A binder to this site must pair with closely spaced acidic and basic side chains while covering the nonpolar groups between them, on a surface made of strands, loops and a short helix. The target is a bacterial protein predicted to bind RNA, containing a PUA-like domain, and the binder is an antibody Fv. All structures and binding effects described here are computed and would need to be confirmed by experiment.

Target sequence: MAKWLFKSEPNVWSWDMQVAKGDVGEEWNGVRNYLARNNMRAMQIGDQGFFYHSNIGKEIVGIVEVCALSHQDSTTDDPRWDCVDIRAVRPLKRPVTLAEVKGDPRLSEMALVTSMRLSVQPVTEEEWKIVCELGEIDP

Starting design: VH: EVKLEESGGGLVQPGGSMKLSCAASGFEFEWRDMDWVRQSPEKGLEWVAEIKGLLQGSATNYAESVKGRFTISRDDSRSVVYLQMNNLKPEDTGIYYCTGIAFNYWGQGTTLTVSS VL: DIVLTQSPASLAVSLGQRATISCRASESLKSRGKNDLNWFQQKAGQPPKFLIYAAKRLRSGVPARFSGSGSGTDFSLIIHPVEEDDTAVYFCQQRKSAITTFGGGTKLEIK

Predicted complex (target, then binder):
């Protein structure tokens, strides 16, 4: 199963809001970047991802999973834009800050560091394990 | 492979009690929402109760028709969800399904008959 | 509670033709730009199977001959072309409220 990272501004869509949707989940809509859109098109049901609070917080707070394949974004009629649905799986026991990720040489190539403007990103299996270690959860 | 297996159904007189169990496997049970849905010829499918996973504090919700009489609970260490049914009425008769992960997975059901 | 009224109660459709099953909600199911209306299929002796979510979106592995339409209070499940394997009872379900409810079901038979 592939691993991902999803960035959200907590004033717009927080981890707590995502948790409130339960196992039903919610559209990851509003994405207007072609690379992020293409990453969502590559996802499969059950792929997991980190939930990252951007702007304020700047930290990974939880794990989500893909529960619906890529489909038309409900916030637009433009067929160029689609999105997956995700649902909250579990929290990190301890949030992992952007500063901690930047400061860990094992994560120097992680897209969170190298592609900071990309809102939906791939995460390697090794990066996943290290972030889970920092977040005090099992991978 | 997700598996849900209900047990505990049977025949009971009106006013009686029964406890249903649902054994779950193949997923991280403690984080997932679980539901009971019942089915009868008269009413079709009827949602009965839900219990949330740990993210939402295992919060519960009930259909109005069973509130105060039924209690949903879970044992995360054993991966089992329960439905304690008290003060049973003939209209509670039906097949009881355990379902999980937003109704994506269903057991085969266990039959409850409430009759004199 | 949100009441879902399905019609017809049963229908018989010739192989290869179109079946249309209606579901009407007692209040709008629209929430955040989506309709919280699902469709389930139940074959004899089996538990329900999840077919369609958000009124129009197929679950993974559901054949493209199934489709959903509608918004607000009025929804339809459409099967075209109908195949022998589609003999079942079909239920709509709403998840807009925490109190989930189902429609009364529609029995589909193949002539």
């Amino acid at each position: 199963m592939a691993k991902w990272l999803f960035k959200s501004e907590p004033n717009v869509w927080s981890w707590d809001m995502q948790v409130a949707k339960g196992d039903v989940g919610e559209e990851w809509n509003g994405v207007r970047n072609y690379l992020a859109r293409n990453n969502m098109r590559a996802m499969q049901i059950g792929d997991q991802g980190f939930f990252y609070h951007s702007n304020i917080g700047k930290e990974i707070v939880g794990i989500v999973e893909v529960c619906a394949l890529s489909h038309q974004d409900s916030t637009t009629d433009d067929p160029r834009w689609d999105c997956v649905d995700i649902r909250a799986v579990r929290p990190l026991k301890r949030p992992v800050t952007l500063a901690e990720v930047k400061g860990d040489p094992r994560l120097s190539e992680m897209a969170l560091v190298t592609s900071m403007r990309l809102s939906v990103q791939p995460v390697t299996e090794e990066e996943w394990k290290i972030v889970c270690e920092l977040g005090e959860i099992d991978p | 492979e997700v598996k849900l297996e209900e047990s505990g159904g049977g025949l009971v007189q009106p006013g009686g009690s029964m406890k249903l169990s649902c054994a779950a496997s193949g997923f991280e049970f403690e984080w997932r929402d679980m539901d009971w849905v019942r089915q009868s010829p008269e009413k079709g499918l009827e949602w009965v109760a839900e219990i949330k996973g740990l993210l939402q504090g295992s919060a519960t919700n009930y259909a109005e028709s069973v509130k105060g009489r039924f209690t949903i609970s879970r044992d995360d260490s054993r991966s089992v969800v329960y439905l304690q049914m008290n003060n049973l009425k003939p209209e509670d008769t039906g097949i009881y399904y355990c379902t999980g992960i937003a109704f994506n997975y269903w057991g085969q059901g266990t039959t409850l008959t409430v009759s004199s | 509670d949100i009441v879902l009224t399905q019609s017809p109660a049963s229908l018989a459709v010739s192989l290869g033709q179109r079946a249309t099953i209606s579901c009407r909600a007692s209040e709008s199911l629209k929430s955040r730009g989506k309709n919280d209306l699902n469709w389930f299929q139940q074959k004899a002796g089996q538990p329900p199977k999840f077919l369609i979510y958000a009124a129009k979106r197929l679950r993974s592995g559901v054949p493209a001959r199934f489709s959903g339409s509608g918004s607000g209070t009025d929804f339809s499940l459409i099967i075209h072309p109908v195949e022998e394997d589609d003999t079942a009872v079909y239920f709509c379900q709403q998840r807009k409220s925490a109190i989930t409810t189902f429609g009364g079901g529609t029995k589909l038979e193949i002539k």

Numbering is sequential along each chain and follows no antibody scheme. Binder residues are marked VH or VL, and all others belong to the target. Each mutant is made from, and compared with, the working design, which is the best so far.

With VH A102M, the modelled interaction gets much weaker. The alanine, in CDR-H3, rests against D23 and V24 of a target loop, whereas the methionine mutant has no reliable bound pose. The space beneath this loop is probably too shallow for a long side chain, and the alanine stays.

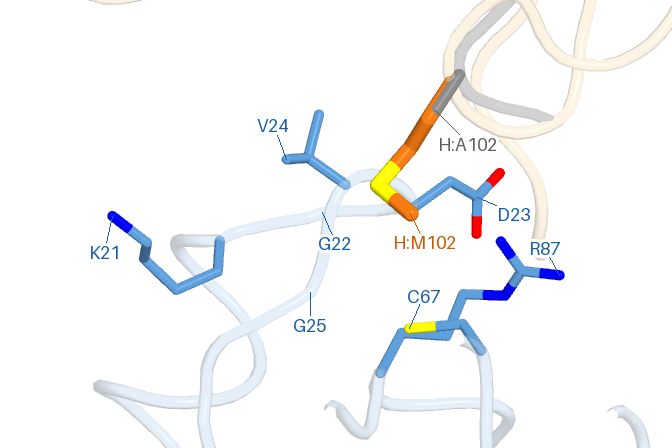
VH A102M is overlaid on the earlier pose near D23 and V24, with the old side chain gray, the new one orange and target residues blue. The close-ups each come from a single predicted structure, whose polar contacts are dashed; a bond that most other predictions lack is treated as absent in the text.

The VH L55F mutant is predicted to bind far more weakly. In CDR-H2, the leucine lies between helix residue V19 and the strand from A88 to P91. With phenylalanine, the complex cannot be modelled with confidence, which suggests that a broad, rigid ring fits this surface poorly. The substitution is dropped.

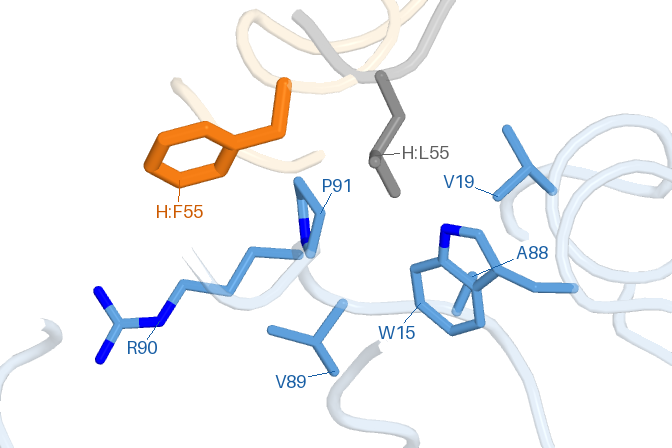
VH L55F is shown with W15, V19 and A88 to P91.

VL K34P makes the modelled interaction weaker. This CDR-L1 lysine forms a salt bridge with E26, while proline only grazes E27. Both the lost charge pair and a stiffer backbone could contribute, and the lysine is retained.

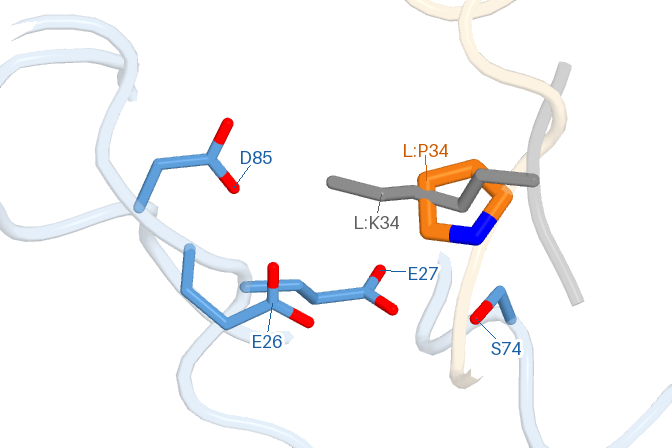
VL K34P is shown with E26, E27, S74 and D85.

When VH L55M is combined with VH N104D, the modelled interaction gets stronger. Methionine keeps the leucine's contacts and also reaches W15, plausibly because an unbranched, flexible chain can follow the surface where a ring cannot. In CDR-H3, the asparagine hardly meets R87, but aspartate forms a salt bridge with it.

Nearby, VH R32 gives up a salt bridge with E65, settles against D23 and forms hydrogen bonds with the backbone of A88 and V89, while VL R95 eases away from V24. Neither substitution is tested alone, so the gain belongs to the pair, and both enter the working design.

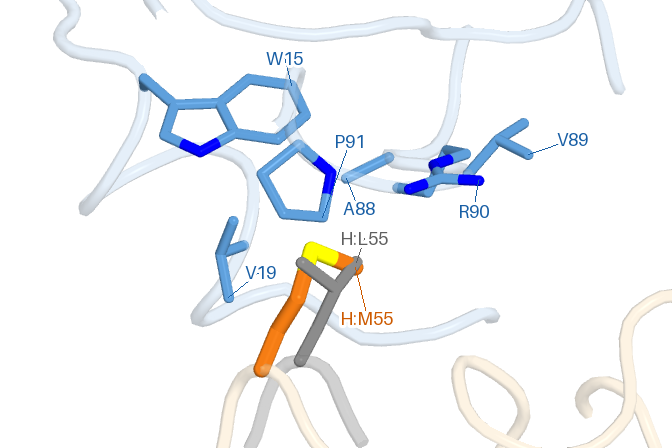
VH L55M is shown with W15, V19 and A88 to P91.

Adding VL G33Y gives a mutant that is predicted to bind more tightly. The CDR-L1 glycine has no lasting contact, whereas tyrosine lies against T75 in a target loop. Framework residue VL Y53 also gains packing and a hydrogen bond with D85, and VL R57 gains a hydrogen bond with S74. The ring may therefore both cover more surface and help seat its neighbours. It is carried forward.

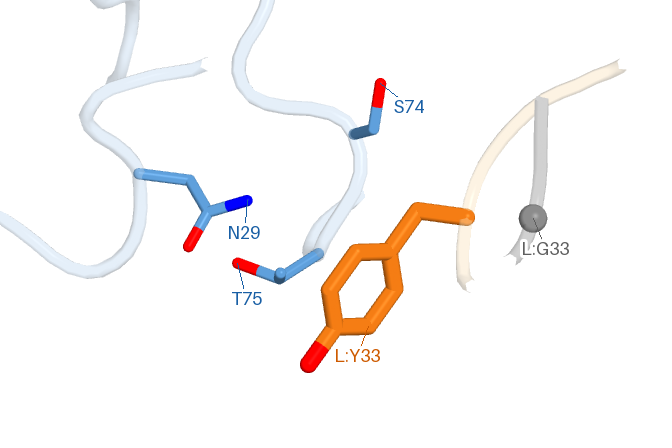
VL G33Y is shown with N29, S74 and T75.

VH D33N together with VH Q56V greatly weakens the modelled interaction. Despite sharing its charge, the CDR-H1 aspartate sits against D23 and makes hydrogen bonds to it that involve backbone atoms. Asparagine removes the repulsion and still bonds to D23, but the backbone links disappear. At VH 56, in CDR-H2, glutamine and valine both merely brush the target.

VH R32 meanwhile loses its hold on D23 and the A88 backbone and returns to E65. New contacts from VL Y33 to E26 and from VL K34 to the V24 backbone do not compensate. The disturbance around D23 is a plausible cause, although the two substitutions cannot be separated, and neither is kept.

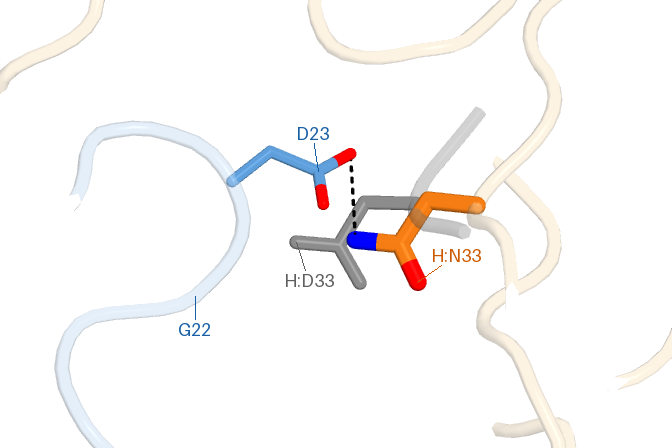
VH D33N is shown with G22 and D23.

For VH D33E, predicted binding is essentially unchanged. Glutamate gives up most of the aspartate's contacts with D23, and the close approach of like charges, but preserves a hydrogen bond from its own backbone. That bond may matter more than the precise side chain. The working design keeps aspartate.

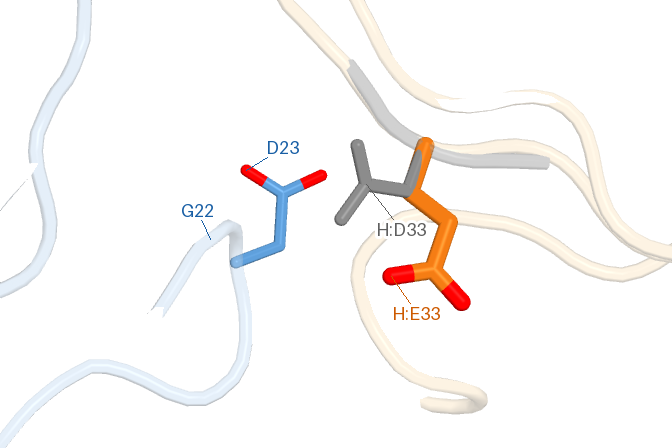
VH D33E is shown with G22 and D23.

The mutant carrying VH R32E and VL R32N is predicted to bind much more weakly. The VH arginine, in CDR-H1, links the D23 carboxylate to the backbone of A88 and V89. The VL arginine, in CDR-L1, lies on W13 and pairs with E26, though close to the positive K21. With both replaced, no dependable pose emerges. Glutamate at VH 32 would be expected to repel D23 and cannot donate the arginine's hydrogen bonds, but this mutant alone cannot assign the loss. Both arginines remain.

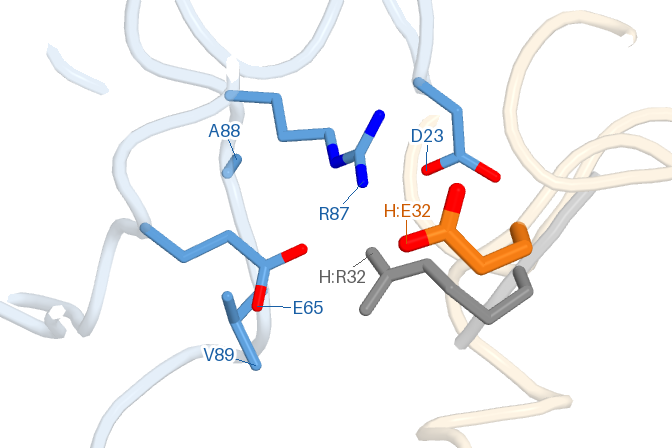
VH R32E is overlaid on the earlier pose near D23, E65, R87, A88 and V89.

With VL Y33P and VL Y53W, the modelled interaction gets weaker. Proline contacts S74 in place of the tyrosine's T75. Tryptophan still covers A68 and D85 but lacks the hydrogen bond to D85, presumably for want of the hydroxyl, and VL R57 loses its bond to S74. Either substitution could be responsible, and both tyrosines stay.

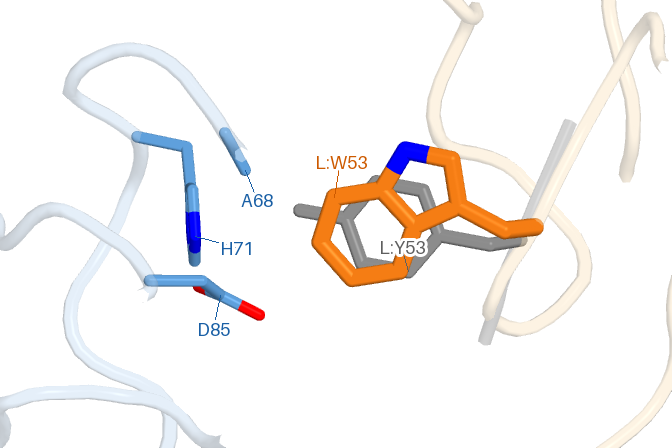
VL Y53W is shown with A68, H71 and D85.

VL N35D leaves the modelled interaction about as strong as before. Neither residue at this CDR-L1 position makes a persistent contact, so the added charge appears to have no partner. It is not adopted.

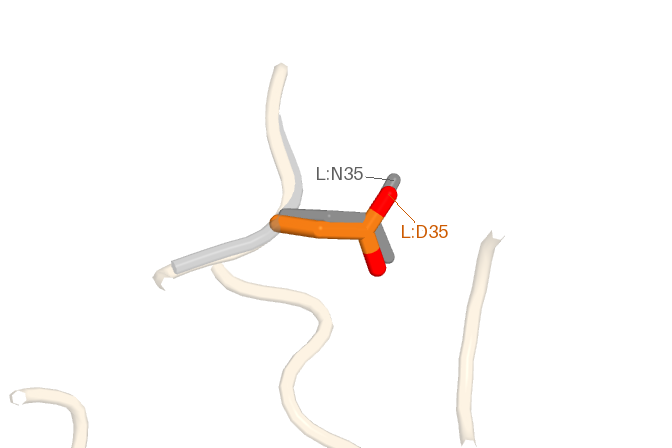
VL N35D is shown with no target residue close enough to be drawn.

The VH E28L mutant is predicted to bind about as tightly as the working design. Glutamate and leucine alike only skim V89 and R90 from CDR-H1. VH R32 trades its V89 contacts for a salt bridge with E65, apparently at no net cost. The glutamate is left in place.

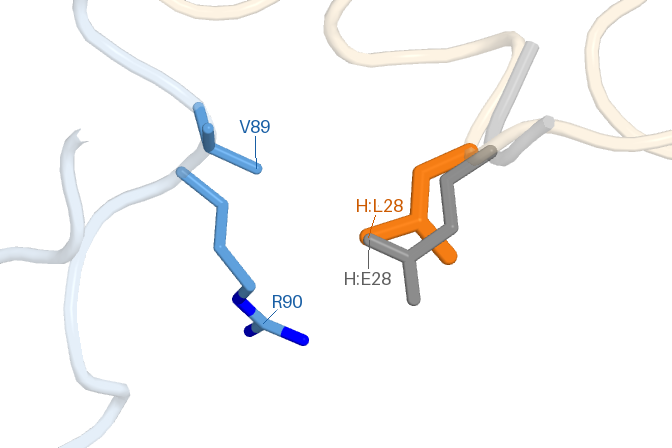
VH E28L is shown with V89 and R90.

VL R95Y makes no appreciable difference to predicted binding. The CDR-L3 arginine has only a glancing contact with V24, and tyrosine packs against it more fully. This added contact brings no clear gain, so the substitution is set aside.

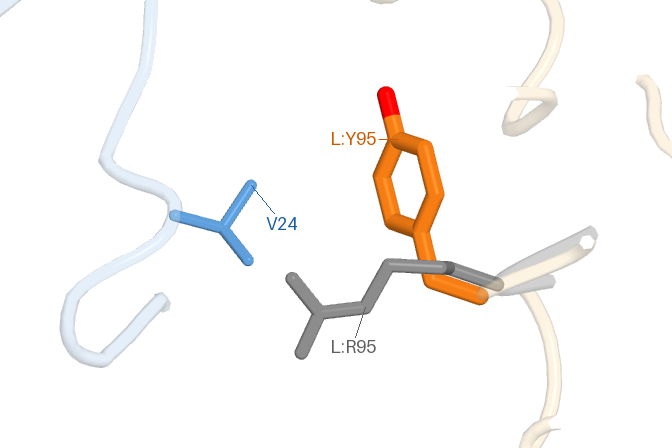
VL R95Y is shown with V24.

With VL R32N alone, the modelled interaction holds steady. The contacts with W13 and E26 vanish, as does the packing of VL Y53 on D85, but relief from repulsion by K21 may offset them. This points to VH R32E as the main cause of the earlier double mutant's large loss. The working design is unchanged.

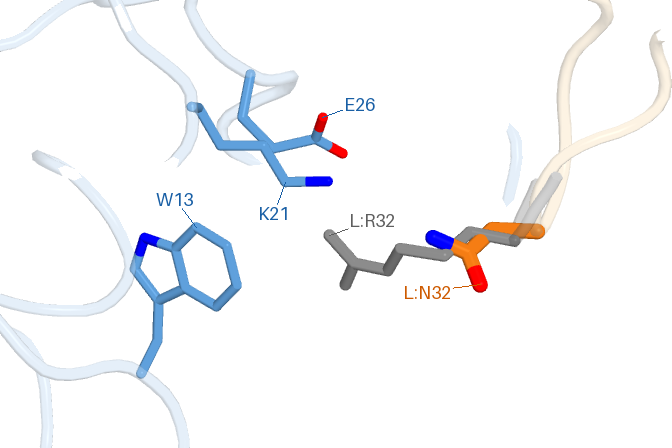
VL R32N is shown with W13, K21 and E26.

Pairing VH A102S with VL R95Y gives a mutant that is predicted to bind more weakly. Serine touches D23 and V24 just as alanine does, and tyrosine again lies on V24, so the contacts do not explain the loss. Because VL R95Y is neutral alone, serine is the likelier cause. Together with the methionine result, this suggests a snug site that accepts neither extra bulk nor a hydroxyl that is costly to bury. Neither substitution is retained.

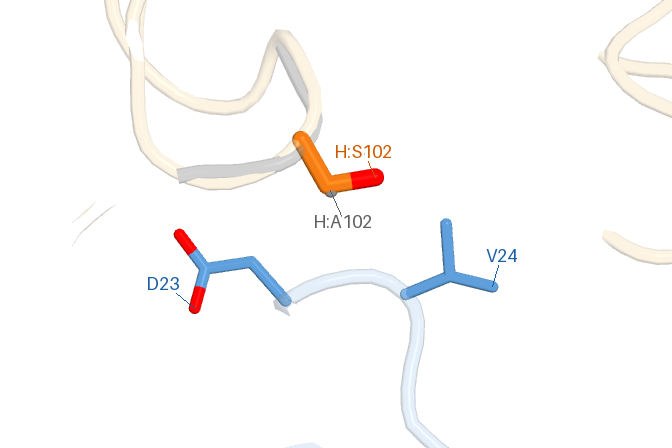
VH A102S is shown with D23 and V24.

VL R32L has little effect on the modelled interaction. Like asparagine, leucine makes no stable contact in place of those with W13 and E26, and VL Y53 again stops packing on D85. The arginine's attractions and repulsion seem roughly to cancel, and it stays.

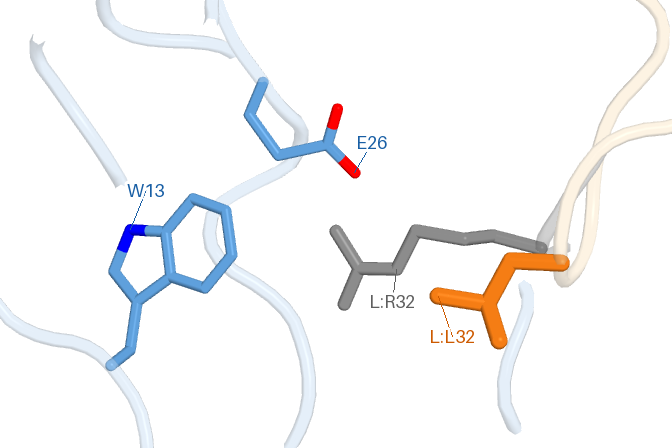
VL R32L is shown with W13 and E26.

The best design overall carries VH L55M, VH N104D and VL G33Y. It is predicted to bind much more tightly than the starting design, with a confidently modelled interface.

Final design: VH: EVKLEESGGGLVQPGGSMKLSCAASGFEFEWRDMDWVRQSPEKGLEWVAEIKGLMQGSATNYAESVKGRFTISRDDSRSVVYLQMNNLKPEDTGIYYCTGIAFDYWGQGTTLTVSS VL: DIVLTQSPASLAVSLGQRATISCRASESLKSRYKNDLNWFQQKAGQPPKFLIYAAKRLRSGVPARFSGSGSGTDFSLIIHPVEEDDTAVYFCQQRKSAITTFGGGTKLEIK

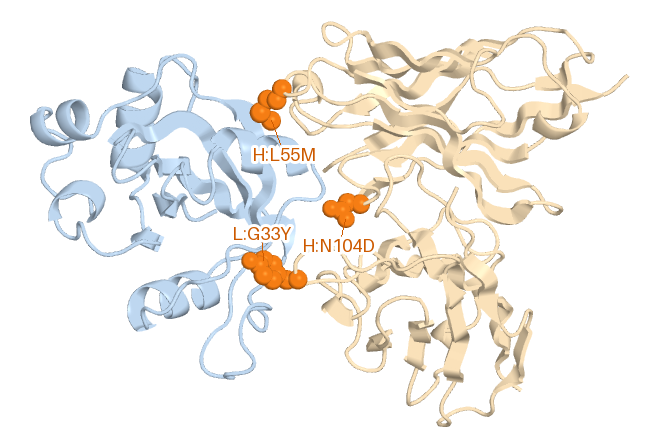
The final complex is shown with the target pale blue, the binder pale orange and the side chains that differ from the start as orange spheres.

The predictions favor a binder that joins the target's D23 loop to the strand from R87 to P91. This calls for arginine at VH 32, bridging D23 and the strand backbone, a backbone hydrogen bond to D23 from aspartate or glutamate at VH 33, and a small, nonpolar alanine at VH 102. A flexible aliphatic chain at VH 55 suits the patch around W15 and V19, and is favored together with aspartate at VH 104 facing R87. VH W31 covers V89 to P91, although it is never varied.

On the VL side, the models favor tyrosine at 33 against T75, lysine at 34 beside E26 and, less certainly, tyrosine at 53 bonding to D85. The untested VL R57 engages E27, H71, Q72 and S74. VH 28 and VL 32, 35 and 95 tolerate the substitutions tried without predicted gain. The changes to avoid are bulk or probably polarity at VH 102, phenylalanine at VH 55, charge reversal at VH 32, proline at VL 34 and the pairs VH D33N with Q56V and VL Y33P with Y53W.